Mutations in an antibody Fv against a non-haem dioxygenase N-terminal domain-containing protein

The starting design is an antibody Fv whose heavy chain (HC) and light chain (LC) lie across the target's strands and neighboring loops. Every structure and binding effect described here is computed, not measured in a laboratory.

Target: MGIEYKIKFVMPMDFDPSALLRKLPSPIERSAMAEIYNYAVESDGFYFVDHLVNREIASVALRLFIDEALTHSPSIQIIEP

Starting design: VH: EVQLQQSGAELVKPGASVKLSCTASGFDIELYVMHWVKQRPEQGLEWIGRIDVYNDFIKYDPKFQGKATITADTSSNTAYLQLSSLTSEDTAVYYCARLVGKTYWGQGTTLTVSS VL: DIVLTQSQKFMSTSVGDRVSVTCKASQNIDTSLAWYQQKPGQSPKALIYSASYRQSGVPDRFTGSGSGTDFTLTISNVQSEDLAEYFCQQSNSLPYTFGGGTKLEIK

Numbering is sequential along each chain, and residues without an HC or LC label belong to the target. HC CDR-H2 covers Asn38, Tyr39 and Tyr47, while CDR-H3 and the LC meet Met13. Salt bridges join HC Glu30 to Arg30, HC Arg50 to Glu42, HC Lys59 to Glu4, and LC Asp30 to Lys8.

The first candidate carries HC F57Y, HC K59L and LC N92Q. Next to the starting design, it is predicted to bind far worse, with no reliable pose. Leucine cannot keep the Glu4 salt bridge, tyrosine adds a hydroxyl where HC Phe57 rests on Tyr39 and Tyr47, and glutamine may misplace the amide that bonds to Lys8.

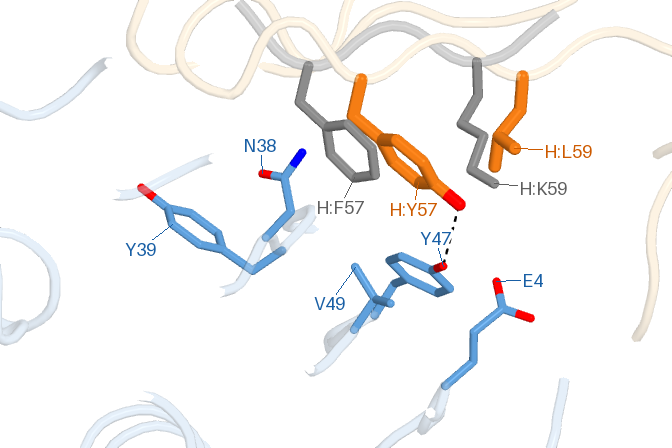
HC F57Y and K59L near Glu4, Tyr39 and Tyr47, with old side chains gray, new ones orange and target residues blue. Each close-up shows one of several predicted models, with close polar atoms joined by dashes; the discussion ignores those that don't recur across predictions.

For HC K102W with LC N92V, the model expects binding to fall sharply and cannot place the binder confidently. HC Lys102 packs on Met13 and bonds to it backbone to backbone, an arrangement a bulky indole could disturb. Valine has no polar side chain to offer Lys8.

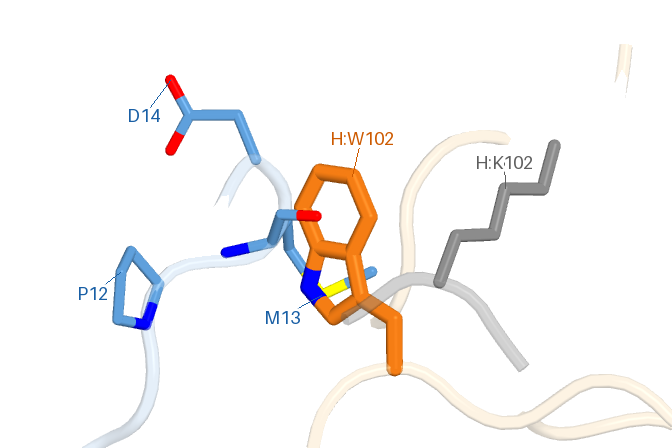
HC K102W near Pro12, Met13 and Asp14, overlaid on the earlier pose.

In this binder, HC D52F, HC N55Y and LC Y53F together boost predicted binding, giving a new running best. HC Tyr55 gives up the hydrogen bond to Asn38 but extends its packing from Asn38 and Tyr39 to Arg30 and Ala34. HC Phe52 still meets Tyr39 and LC Phe53 still meets Val10, while HC Tyr54 loses Met33. The broader aromatic coverage plausibly helps, though no mutation is isolated.

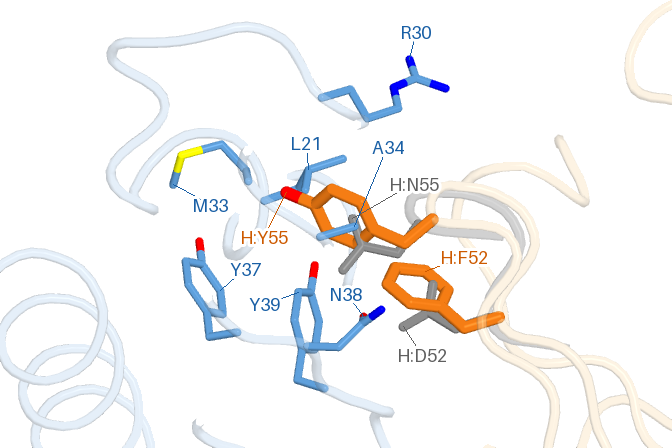
HC N55Y and D52F near Arg30, Ala34, Asn38 and Tyr39.

In the presence of HC V100G and LC Y96V, modelled binding appears greatly diminished, and the pose is uncertain. Glycine removes the side chain that packs on Val41 and Glu42, and valine removes the LC Tyr96 hydroxyl that bonds to Glu42. Both losses fall on one target strand.

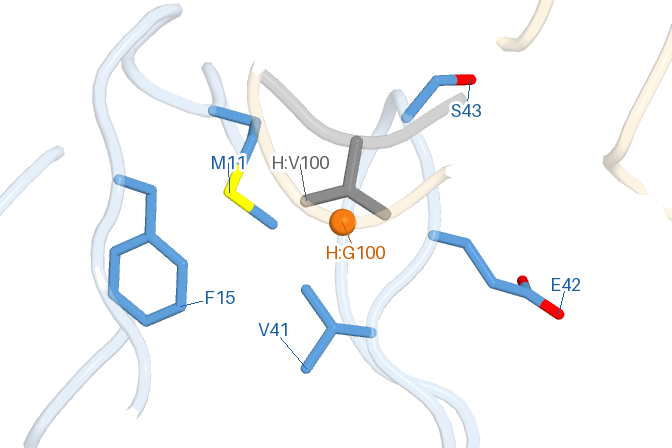
HC V100G near Met11, Val41 and Glu42.

For the variant with HC R50K, LC S56T and LC S91E, the interface is predicted to bind much worse, with no dependable placement. Lysine keeps the charge of HC Arg50 but may not reproduce its geometry at Glu42. LC Glu91 puts an acid where serine bonded to Asp44, inviting repulsion. LC Ser56 only grazes Met13.

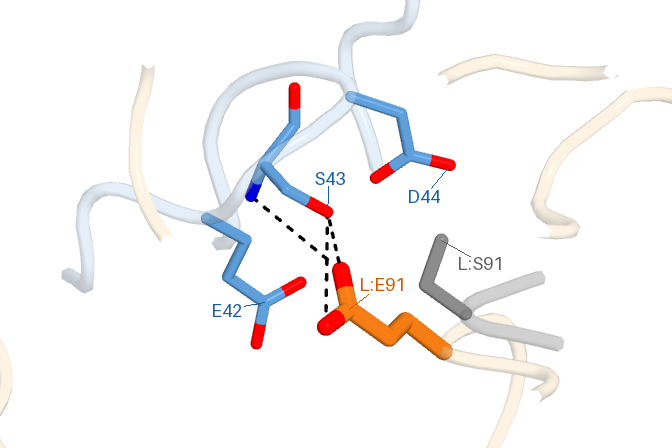
LC S91E near Glu42, Ser43 and Asp44.

It seems that HC E30Y and LC Q55W, when placed in the running best, are strongly unfavorable to predicted binding. No clear pose emerges. Tyrosine forfeits the salt bridge to Arg30, and tryptophan may be too large for the spot where LC Gln55 lies against Met13.

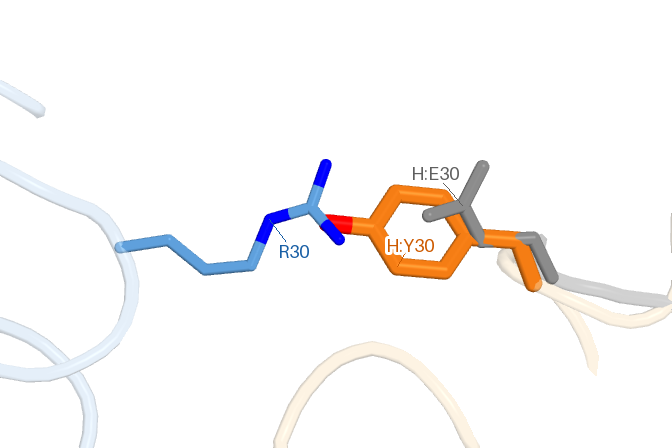
HC E30Y near Arg30, overlaid on the earlier pose.

Next to the running best, the variant with HC Y55N and LC S32N is predicted to bind far worse, without a trustworthy pose. The reversion removes the ring spanning Arg30 to Tyr39. The starting design tolerates HC Asn55, however, so its new neighbor HC Phe52 may matter, or LC Asn32 may upset the bonds that serine made to Lys8 and Asp44.

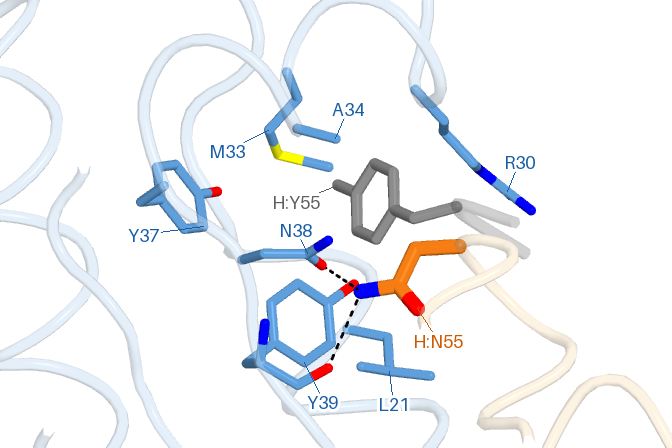
HC Y55N near Arg30, Ala34, Asn38 and Tyr39.

For HC F57Y with HC G101R, the model expects a steep fall in binding and settles on no pose. HC Gly101 just brushes Pro12 and Met13, where there may be no room for arginine. F57Y has now appeared in two poor candidates, but never alone.

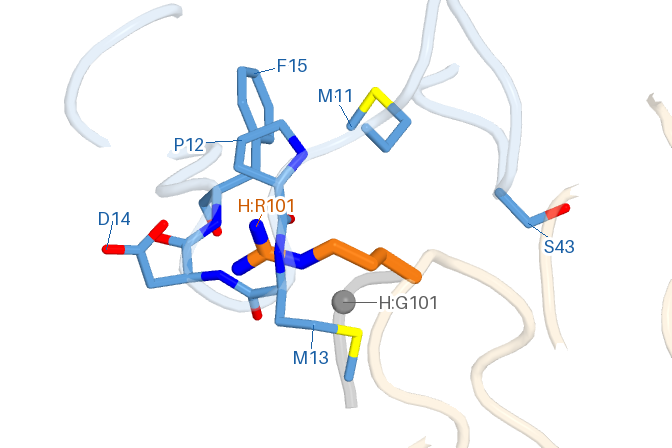
HC G101R near Pro12, Met13 and Phe15, overlaid on the earlier pose.

In this binder, HC K102Y with LC S93G greatly reduces predicted binding and leaves the placement unresolved. In the running best, HC Lys102 and LC Ser93 make only marginal contact with Met13 and Pro81, respectively, so lost contacts do not explain the result.

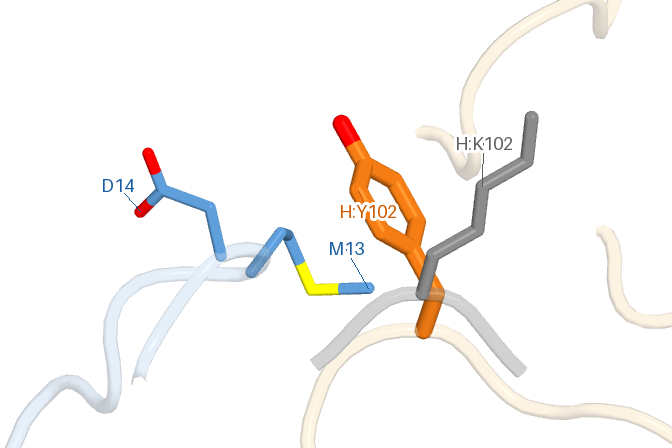
HC K102Y near Met13 and Asp14.

In the presence of HC V100S and LC S91G, computed binding appears much diminished, with no convincing pose. Serine, like glycine before it, offers less nonpolar surface to Val41 and Glu42. LC Gly91 could keep the backbone bond to Lys6 but lacks the hydroxyl that meets Asp44.

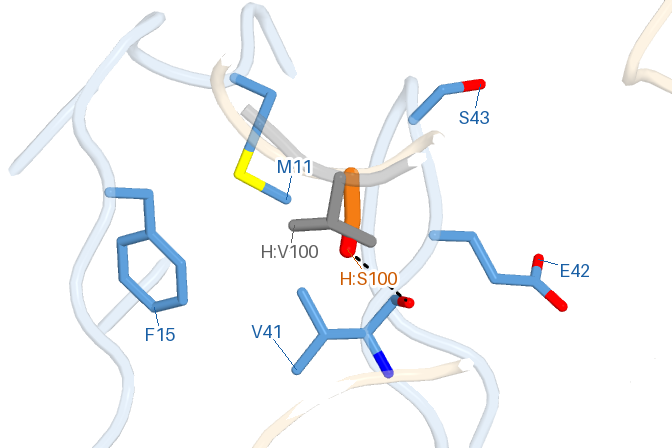
HC V100S near Met11, Val41 and Glu42.

For the variant with HC Y32L and HC F57R, the modelled interface binds far worse, and its geometry is uncertain. Two rings disappear, one from Pro17 and one from Asn38, Tyr39 and Tyr47. A flexible, charged arginine is probably a poor match for that largely aromatic patch.

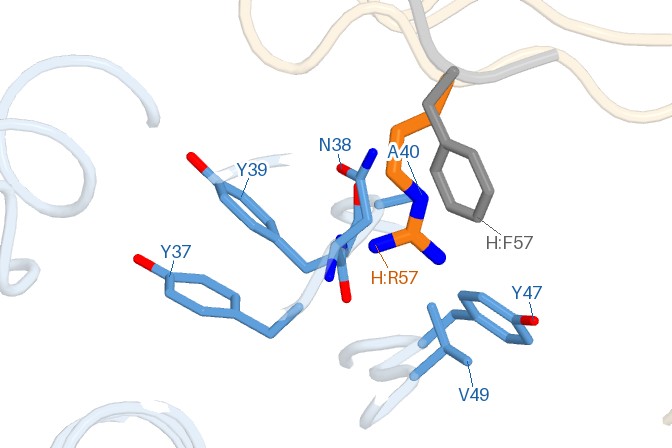
HC F57R near Asn38, Tyr39 and Tyr47, overlaid on the earlier pose.

It seems that HC V33T and HC F52A, when placed in the running best, are highly favorable to predicted binding, and both are carried forward. Threonine resembles valine in size, but trades packing on Ala40 for a hydrogen bond to the Val41 backbone. HC Ala52 leaves Tyr39 and packs on Ala40. Nearby, HC Leu31 reaches Leu21, HC Tyr54 reaches Tyr39, and HC Tyr55 bonds to Tyr37. The smaller residue may let the loops sit closer while threonine satisfies a backbone polar group, but their shares cannot be separated.

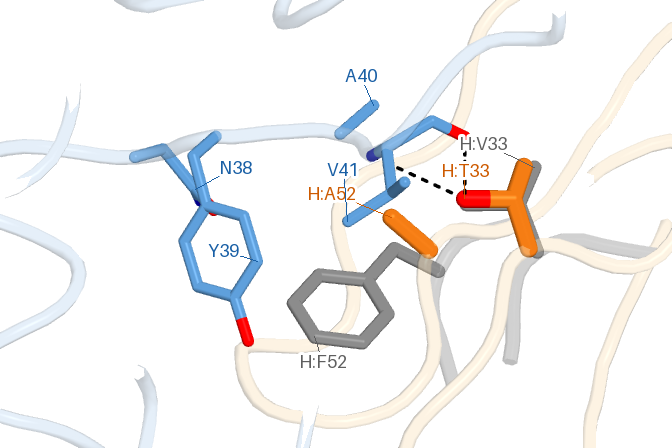
HC V33T and F52A near Tyr39, Ala40 and Val41.

Next to the running best, the variant with HC Y54N and HC Y55T is predicted to bind much worse. HC Asn54 bonds to Tyr39, and HC Thr55 bonds to Asn38 and packs on Tyr39. The tyrosines, however, also covered Leu21, Arg30, Met33, Ala34 and Tyr37, and HC Leu31 now loses Leu21 as well. The new hydrogen bonds apparently cannot repay so much lost packing.

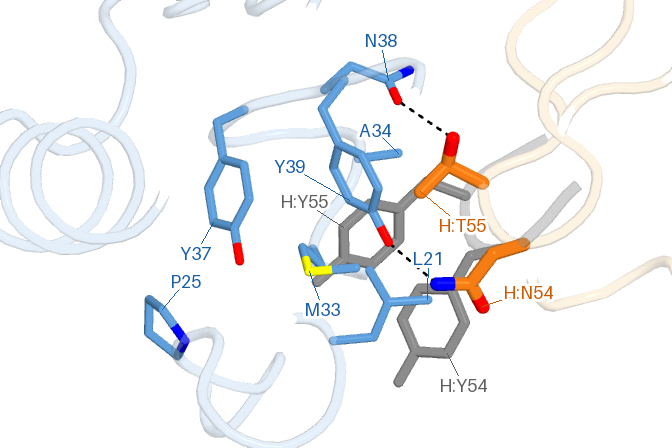
HC Y55T and Y54N near Leu21, Met33, Asn38 and Tyr39.

For HC Y54R with LC F53K, the model expects binding to rise, and this candidate becomes the running best. HC Arg54 keeps only the Leu21 contact and LC Lys53 still packs on Val10, presumably through their aliphatic stems. HC Tyr55 gains Pro27 and a backbone bond to Asn38, and LC Ser32 packs on Asp44. HC Tyr55 also loses Arg30 and Met33, and the HC Glu30 salt bridge disappears, so the contacts do not clearly account for the gain.

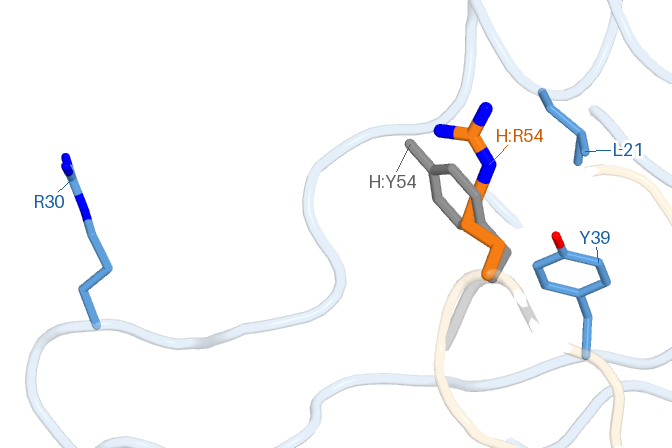
HC Y54R near Leu21, Arg30 and Tyr39.

In this binder, HC R50M with LC Y49H sharply reduces predicted binding and shifts the Fv to a different pose. Neither new residue keeps a stable contact. Methionine cannot form the Glu42 salt bridge, and histidine offers a smaller, more polar ring than the tyrosine that lay on Met13. Either loss could dislodge the binder.

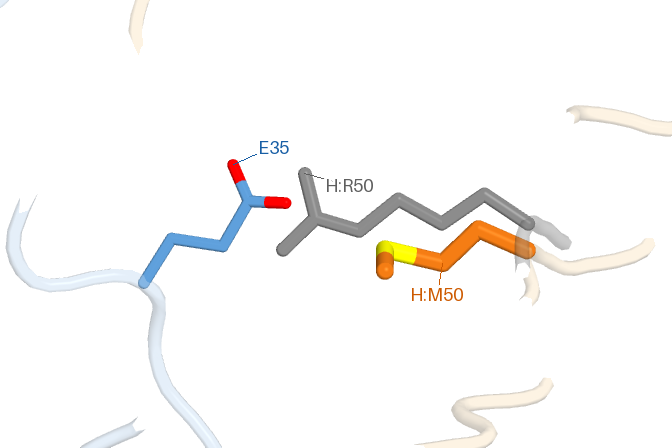
HC R50M and Glu35, with the old binder overlaid on the new pose.

The best design overall carries HC V33T, D52A, Y54R and N55Y, with LC Y53K. It is predicted to bind far better than the starting design, through a confidently modelled interface.

Final design: VH: EVQLQQSGAELVKPGASVKLSCTASGFDIELYTMHWVKQRPEQGLEWIGRIAVRYDFIKYDPKFQGKATITADTSSNTAYLQLSSLTSEDTAVYYCARLVGKTYWGQGTTLTVSS VL: DIVLTQSQKFMSTSVGDRVSVTCKASQNIDTSLAWYQQKPGQSPKALIYSASKRQSGVPDRFTGSGSGTDFTLTISNVQSEDLAEYFCQQSNSLPYTFGGGTKLEIK

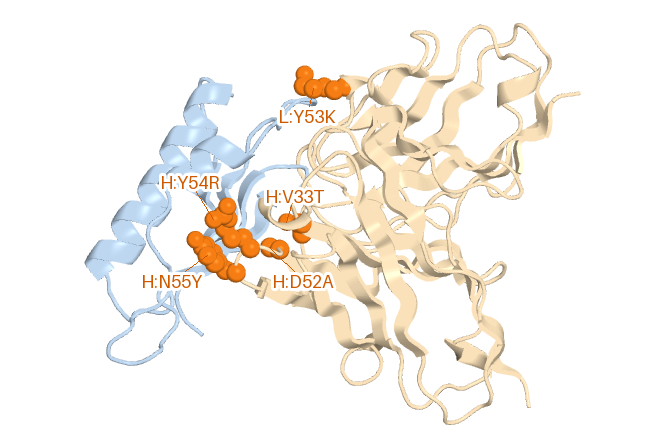
The final complex, with the target pale blue, the binder pale orange and side chains that differ from the start as orange spheres.

Because mutations were always combined, preferences at single positions remain inferences. Along the strand from Tyr37 to Glu42, the predictions favor aromatic rings at HC 55 and 57, a small residue at HC 52, threonine at HC 33 for the Val41 backbone, valine at HC 100, and arginine at HC 50 for Glu42. They favor keeping HC Lys59 opposite Glu4, along with LC Asp30, Ser32, Ser91 and Asn92 as compact polar partners for Lys6, Lys8, Ser43 and Asp44. Long basic side chains at HC 54 and LC 53 can cover Leu21 and Val10, while HC Leu31 and Tyr32 cover the helix and LC Tyr49 covers Met13. The predictions disfavor extra bulk around Met13, an acid facing Asp44, a smaller HC 100, and replacing both HC 54 and 55 with short polar residues.